The target is a nucleotide-binding universal stress protein of the UspA family, from Marinococcus.

Target sequence: MELYKNILIGVHPTAGVPEHVVQKGCDLAELHGANLYLASMVEEKGYGPFARYEEDVLKKAEQEATETLHTVKQKAESHGHGKLDAQLIVEHGAPTQTLLQKVVPDYQIDLVLLPQTSKNKMDRTLMGSFSEAVVRSASCDILIVDSKE

Starting binder: EKEITIKIDGFKVSEAKAFDSNGKEIKITEIKQDGNTLTLKLDTSSEVSAVEIEPKKDSITLEEFIRNRIEMEGFEPLKIISPNIKPKALFEKR

Predicted complex (target, then binder):
């Protein structure tokens, strides 16, 4: 029986992630004796003529992603998980490339959890395009967890 | 001699497996797919704890597979994509 050692939950930097995905990650981490990570990839947007403000805008986006990760962790703790022993990761760059080429290798991630994407194409902008790109290119296992919301 | 029904939209099934609460594989005596309904007949008196469904490769794209809803009453639906094995739909008892 193969065990996962390092499990990562993908969290949108502003929208977060459904709580049941975090619960699944916690359950799997306990079952496998694995480390658990909550990670957000902050997209570096093109600023065009505003390039000189890029550092300030990125710094604010990183702070917002960090606050979102803390909120996700706190909600999971309040629903009976107790204090979660999960590491919070915020990185910036092209989201799929940064996850797969930096975060996954740096933390030796062998399982990534992502929420179920919608069949409705209008909802793809939250996590849909990211999930599709990740599953096409990942060198680790990806678990898609159904979103009941 | 149990029968379970699974709602699967948009793909054909190439393989299915079922497991009891101890993780032991349960013998499937019949697999029947009629439209979006998959029916499995199981040779067991034990409670079914998990089911694995492998989609037929040409029946759905990977993008469609990760977007499609799948259902089995009383079970949590999941999808696993691996570089080392074919994608699978999973159902775990709640």
């Amino acid at each position: 029986m193969e065990l996962y050692k390092n499990i990562l939950i993908g969290v949108h930097p502003t929208a977060g992630v459904p709580e049941h995905v975090v619960q699944k990650g916690c359950d799997l981490a306990e079952l496998h004796g694995a480390n658990l990570y909550l990670a957000s990839m902050v997209e570096e947007k093109g600023y065009g003529p505003f390039a000189r403000y890029e550092e300030d805008v990125l710094k604010k986006a990183e702070q917002e992603a960090t606050e979102t990760l803390h909120t996700v962790k706190q909600k999971a703790e309040s629903h009976g998980h107790g204090k979660l022993d999960a590491q919070l990761i915020v990185e910036h760059g092209a989201p799929t490339q940064t996850l797969l080429q930096k975060v996954v290798p740096d933390y030796q991630i062998d399982l990534v959890l992502l929420p179920q994407t919608s069949k409705n194409k209008m909802d793809r902008t939250l996590m849909g395009s990211f999930s599709e790109a990740v599953v096409r290119s990942a060198s680790c296992d990806i678990l898609i967890v159904d979103s009941k919301e | 001699e149990k029968e379970i029904t699974i709602k699967i939209d948009g793909f054909k099934v190439s393989e299915a497996k079922a497991f009891d609460s101890n993780g032991k594989e349960i013998k499937i005596t019949e697999i029947k797919q009629d439209g979006n309904t998959l029916t499995l007949k199981l040779d067991t008196s034990s409670e079914v704890s998990a089911v694995e469904i492998e989609p037929k490769k040409d029946s759905i794209t990977l993008e469609e597979f990760i977007r499609n809803r799948i259902e089995m009453e009383g079970f949590e639906p999941l999808k696993i994509i691996s570089p080392n094995i074919k994608p699978k739909a999973l159902f775990e008892k709640r």

Every structure and binding effect here is computed rather than measured.

## Trial 1

We begin with R67->A/P83->E/E92->H. The binder's R67 hydrogen-bonds through backbone to target Q116 and pairs with E132, though it sits near the like-charged R124. P83 rests against target S139 and C140, and E92 forms a salt bridge with K24.

Predicted binding worsens sharply, so the starting design remains the current lead. No reliable complex emerges, possibly because charge pairs and a rigid proline disappear together.

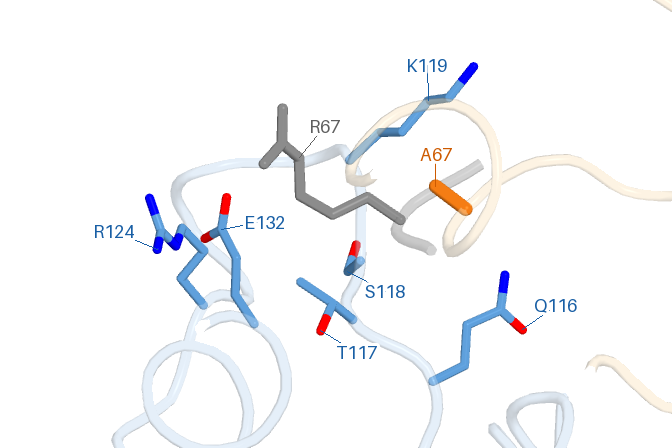
R67->A near target Q116, R124 and E132, with the old side chain gray, the new one orange and target residues blue. Here and below, any dashes link polar atoms that lie close in one sampled model; the text goes by what most predictions agree on, which may be fewer bonds.

## Trial 2

Next comes I66->V/P83->I. Binder I66, on the helix, nestles among target S131, E132, V135 and I144, while P83 sits in a loop against S139 and C140.

With these installed, the binder is expected to be far inferior, and its placement is uncertain. Valine may underfill the site, or the loop may need proline's stiffness.

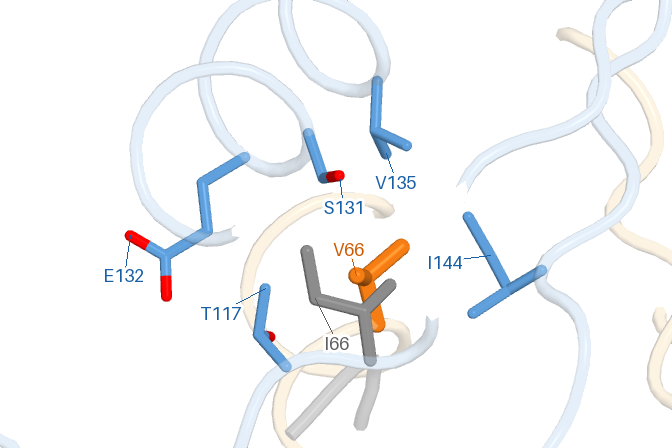
I66->V near target S131, E132, V135 and I144.

## Trial 3

Now take I66->M/L78->W. Binder I66 touches the patch around target V135, and L78, on a strand, lies against target K24 and V145.

The change seems to hurt predicted binding badly, leaving no dependable pose. Both replacements are hydrophobic, so shape may be the problem.

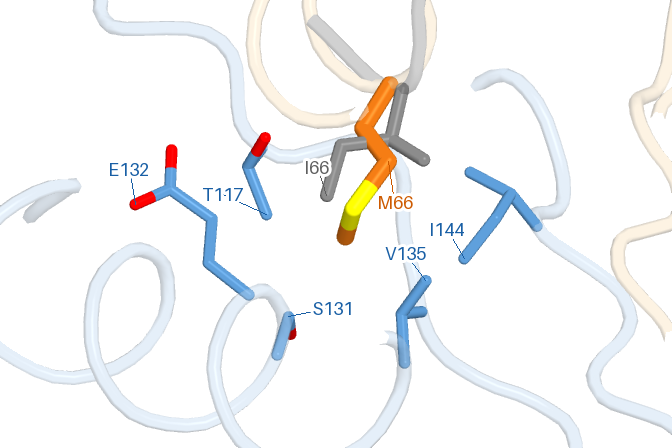
I66->M beside target S131, E132, V135 and I144.

## Trial 4

N68->D/E92->D/R94->S alters polar positions. Binder N68 only grazes target Q116 and K119, E92 pairs with K24, and R94 lies near the like-charged K148.

Per the model, binding moves steeply downward from the current lead, and the binder finds no clear position. Any relief of repulsion is evidently not enough; perhaps the shorter aspartate at 92 cannot reach K24.

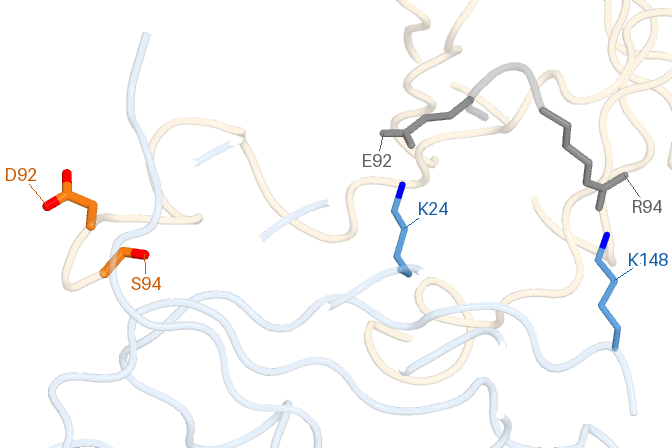
E92->D/R94->S near target K24 and K148, with the variant overlaid on the earlier pose.

## Trial 5

Consider E63->H/I81->W. Binder E63 forms a salt bridge with target R136. I81 touches target V135, and its backbone hydrogen-bonds to that of I142, joining strand to strand.

The model suggests that these swaps leave affinity much lower than before, with no trustworthy arrangement. A bulky tryptophan could pry the strands apart, though the acid at 63 is gone too.

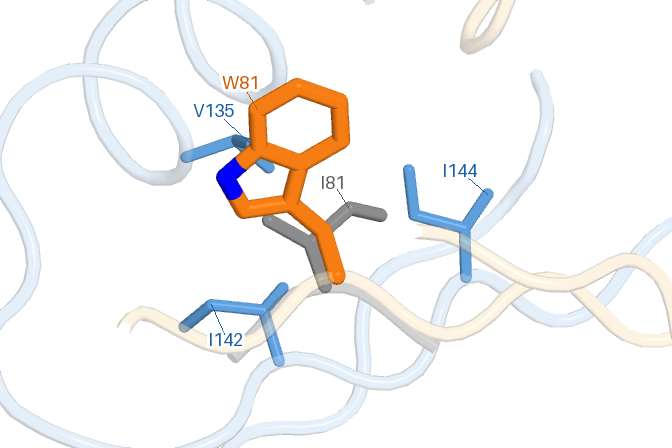
I81->W near target V135, I142 and I144.

## Trial 6

Here we have E63->P/I66->L/L78->V. Binder E63 contacts target E132 and R136, I66 contacts V135 and its neighbors, and L78 contacts K24 and V145.

Modelled binding worsens greatly, and the docking is unresolved. Proline lacks a backbone NH and may disturb the helix, but we cannot separate it from the other swaps.

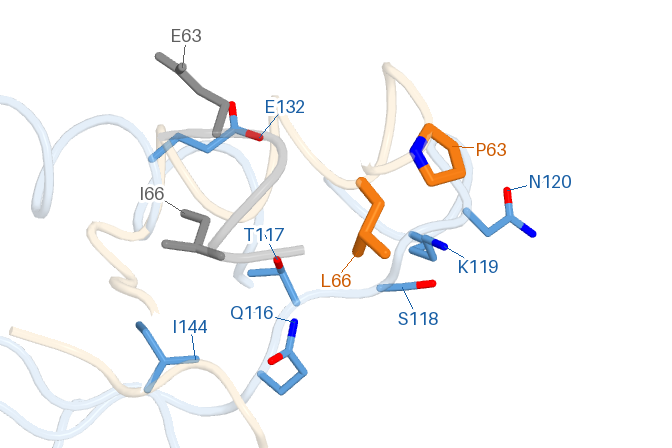
I66->L/E63->P near target Q116, E132 and I144, with the variant overlaid on the earlier pose.

## Trial 7

We turn to N68->W/I81->V. The binder's loop residue N68 brushes target Q116 and K119, while I81 covers V135 and pairs with I142.

This variant is predicted to be a much poorer binder, again without a settled pose. Position 81 may need isoleucine's particular size, or the loop may not accommodate tryptophan.

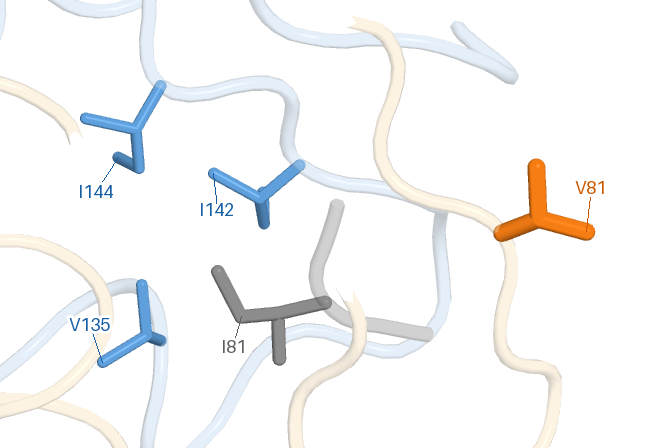
I81->V near target V135, I142 and I144, with the variant overlaid on the earlier pose.

## Trial 8

I66->M/E92->A revisits binder I66, beside target V135 and I144, and E92, the partner of target K24.

In the prediction, the change hurts a great deal, and the starting design is still the current lead. This time we can inspect a pose. Binder M66 keeps S131, E132 and V135 but loses I144 and the bond to Q116, and A92 makes no lasting contact. The binder's R69 also releases target D146, and K79 releases Q116. Contacts vanish without replacement, which probably explains the drop.

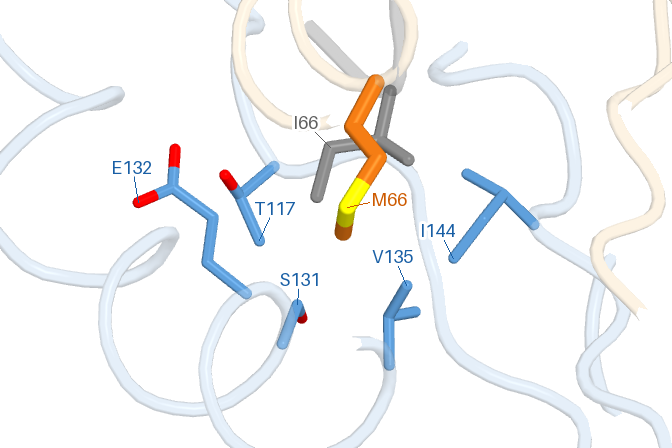
I66->M among target S131, E132, V135 and I144.

## Trial 9

Now comes I66->L/R67->N/E92->V. Binder I66 sits by target V135 and I144, R67 lies near both E132 and R124, and E92 pairs with K24.

Computed binding moves upward, and this becomes the current lead. The binder shifts on the target. L66 meets target M127 and I144, N67 lies against R124 and hydrogen-bonds to T125, and V92 finds L31. Binder L78 and I80 gain target L143, with I80 also reaching D141, while L62 leaves V135 and E63 leaves E132 and R136.

Neutral asparagine plausibly eases repulsion from R124, and valine trades a salt bridge for hydrophobic contact. No single swap can take the credit, and I66->L also appeared in trial 6, so context matters.

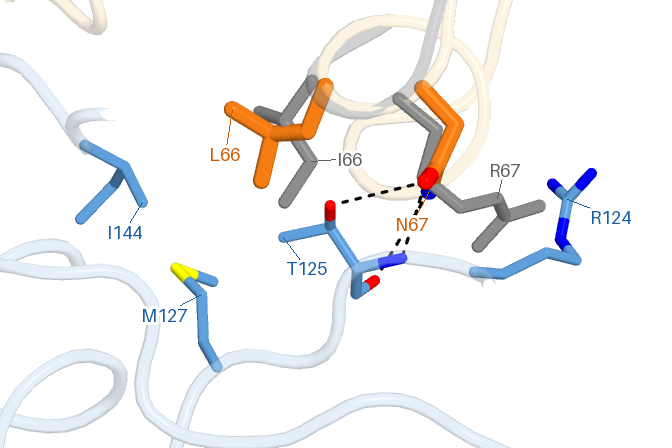
I66->L/R67->N near target R124, T125, M127 and I144, with the old binder overlaid on the new pose.

## Trial 10

On that background we try E63->Q/E76->Q/I80->W. Binder E63 now only skims the target around L126, E76 forms a salt bridge with K24, and I80 lies against D141 and L143.

The model puts affinity lower than before, and the pose shifts again. Q63 touches target E132, Q76 hydrogen-bonds to K24, and W80 bonds to D141 while keeping L143. Binder L62 and L66 return toward V135, but L78 loses K24, I85 loses R136 and V92 loses L31. Those losses, with the neutralized charge at 76, may outweigh the gains.

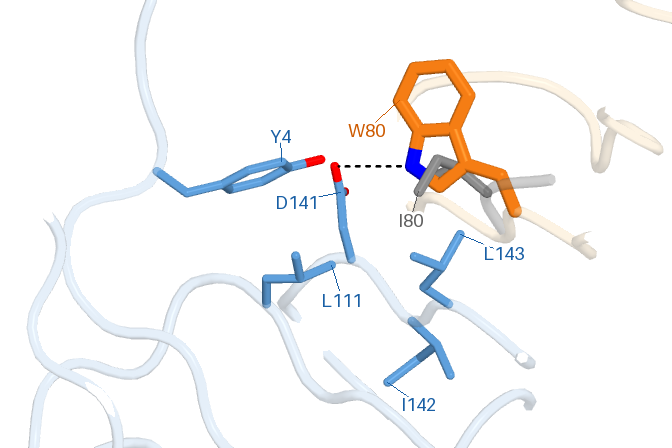
I80->W near target Y4, D141 and L143.

## Trial 11

Next is L62->I/E76->F/L90->V. Binder L62 touches target M127, E76 pairs with K24, and L90 touches L3.

Predicted binding deteriorates severely, with no credible complex to examine. Phenylalanine cannot pair with a lysine as glutamate does, and valine may be too short at 90.

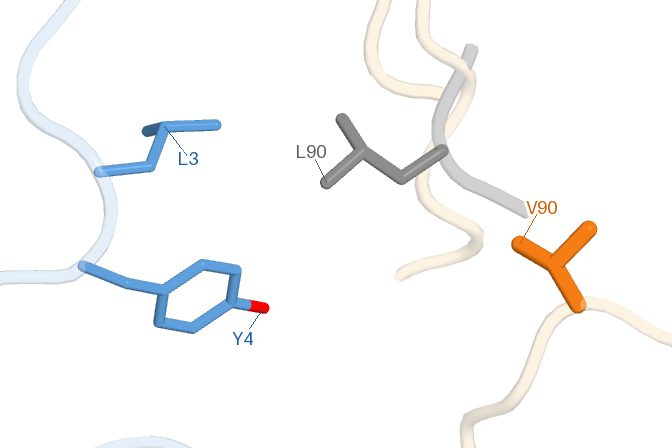
L90->V near target L3 and Y4, with the variant overlaid on the earlier pose.

## Trial 12

K79->S/I80->V changes neighbors on the pairing strand. Binder K79 forms a salt bridge with target D146, and I80 rests against D141 and L143.

With these installed, the binder is predicted to be superior, and it becomes the current lead. S79 gives up the salt bridge and just grazes L143, while V80 keeps both partners. Binder E76 gains target L31, L90 gains Y4 and V92 gains H32, although L66 loses I144 and L78 loses K24 and L143. Smaller side chains may let the binder's sheet settle toward the target helix carrying L31 and H32.

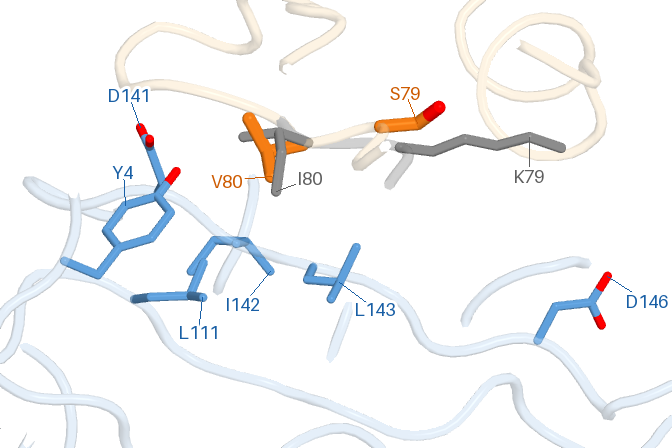
I80->V/K79->S near target D141, L143 and D146.

## Trial 13

Now consider F19->Y/I85->T. Binder F19 touches target M1, and I85 lies across V135 and R136.

The change seems to do essentially nothing to predicted binding, so we keep the current lead. Y19 retains M1, whereas the smaller, polar T85 hardly reaches its partners. Binder S49 picks up target M1 and L90 picks up L3, which may compensate.

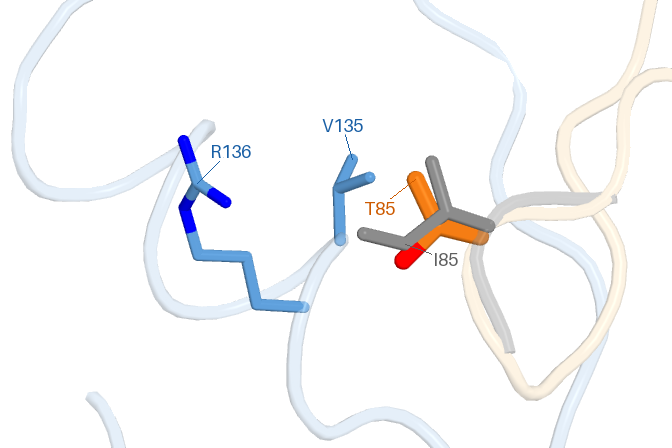
I85->T beside target V135 and R136.

## Trial 14

L62->K/A89->Y alters positions with little direct contact. Binder L62 only brushes target M127, and A89 has no consistent partner.

Per the model, binding falls far below the current lead, and the pose becomes uncertain. The old contacts do not explain this; added charge or bulk might disturb the binder's own fold.

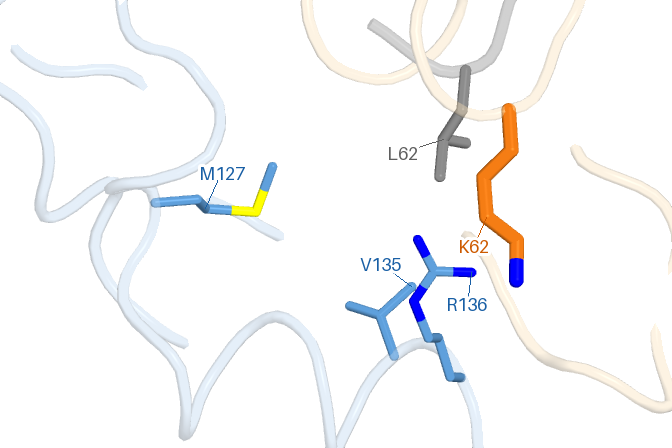
L62->K near target M127, V135 and R136.

## Trial 15

We move to N67->V/I81->Y/K93->F. Binder N67 now just grazes target L126, and K93 grazes L31. I81 still covers V135 and pairs with the I142 backbone.

The model suggests much lower affinity and offers no firm placement. As with tryptophan earlier, a ring at 81 may crowd the strand junction, though the other swaps could contribute.

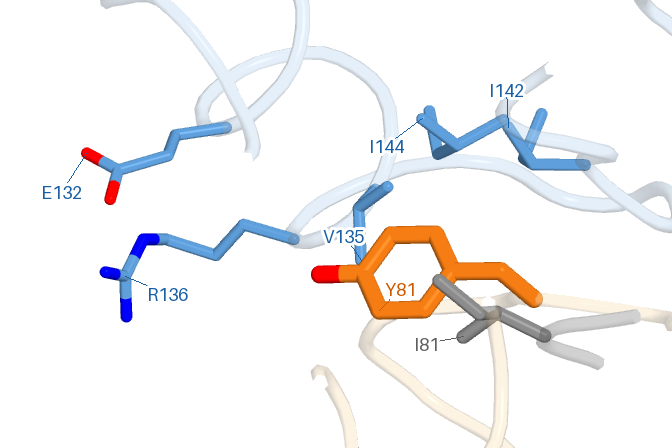
I81->Y near target V135, I142 and I144, with the variant overlaid on the earlier pose.

## Trial 16

Then comes E63->W/P83->L/L90->V. Binder E63 touches target L126, P83 touches S139 and C140, and L90 touches Y4.

Computed binding worsens drastically, with no convincing pose. Every replacement of P83 has accompanied a large drop, hinting that proline shapes this loop. But L90->V also appeared in trial 11, so the blame stays uncertain.

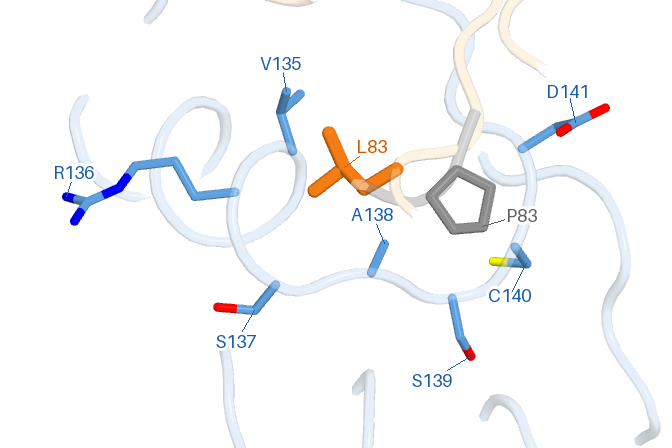
P83->L beside target S139 and C140.

## Trial 17

Take V80->I/V92->I, which adds a carbon at each position. Binder V80 contacts target D141 and L143, and V92 contacts L31 and H32.

The result is expected to be an inferior binder. Both isoleucines keep the same partners. Binder L66 regains target I144 and L78 regains L143, but E76 loses L31, partly reversing trial 12. Extra bulk may hold the sheet away from that helix, although the contacts alone do not settle it.

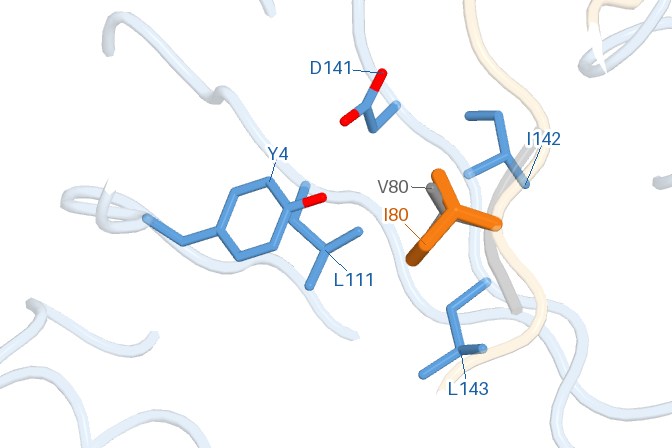
V80->I near target Y4, D141 and L143.

## What the target wants

The best design is the one from trial 12, carrying I66->L/R67->N/K79->S/I80->V/E92->V. It is predicted to bind far better than the start, with a confidently modelled interface.

Final binder: EKEITIKIDGFKVSEAKAFDSNGKEIKITEIKQDGNTLTLKLDTSSEVSAVEIEPKKDSITLEEFLNNRIEMEGFEPLSVISPNIKPKALFVKR

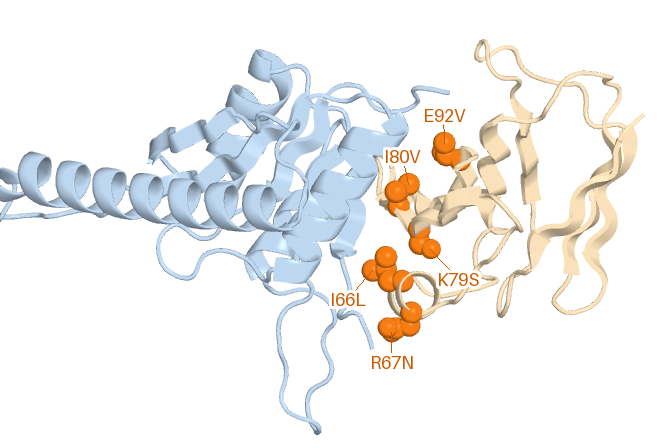
The final complex, with the target pale blue, the binder pale orange and side chains that differ from the start as orange spheres.

The predictions favor a binder strand paired with the target's strand at I142. Isoleucine at binder position 81 makes that backbone link and covers target V135, S82 hydrogen-bonds to D141, and P83 fits against S139 and C140.

Around this core, they favor modest hydrophobic side chains: valine at binder 80 against target L143, valine at 92 against L31 and H32, and leucines at 66, 78 and 90 against L126, L28 and Y4 respectively. Binder E76 supplies an acid for target K24. A small serine at 79 and a neutral asparagine at 67 accompany the predicted gains, while 19 and 85 appear more forgiving.

The predictions argue against large rings at 78, 80 or 81, replacing P83, shortening L90, or enlarging both valines. Because swaps always came in groups, these preferences are inferences, but together they suggest that close fit matters more here than keeping every salt bridge.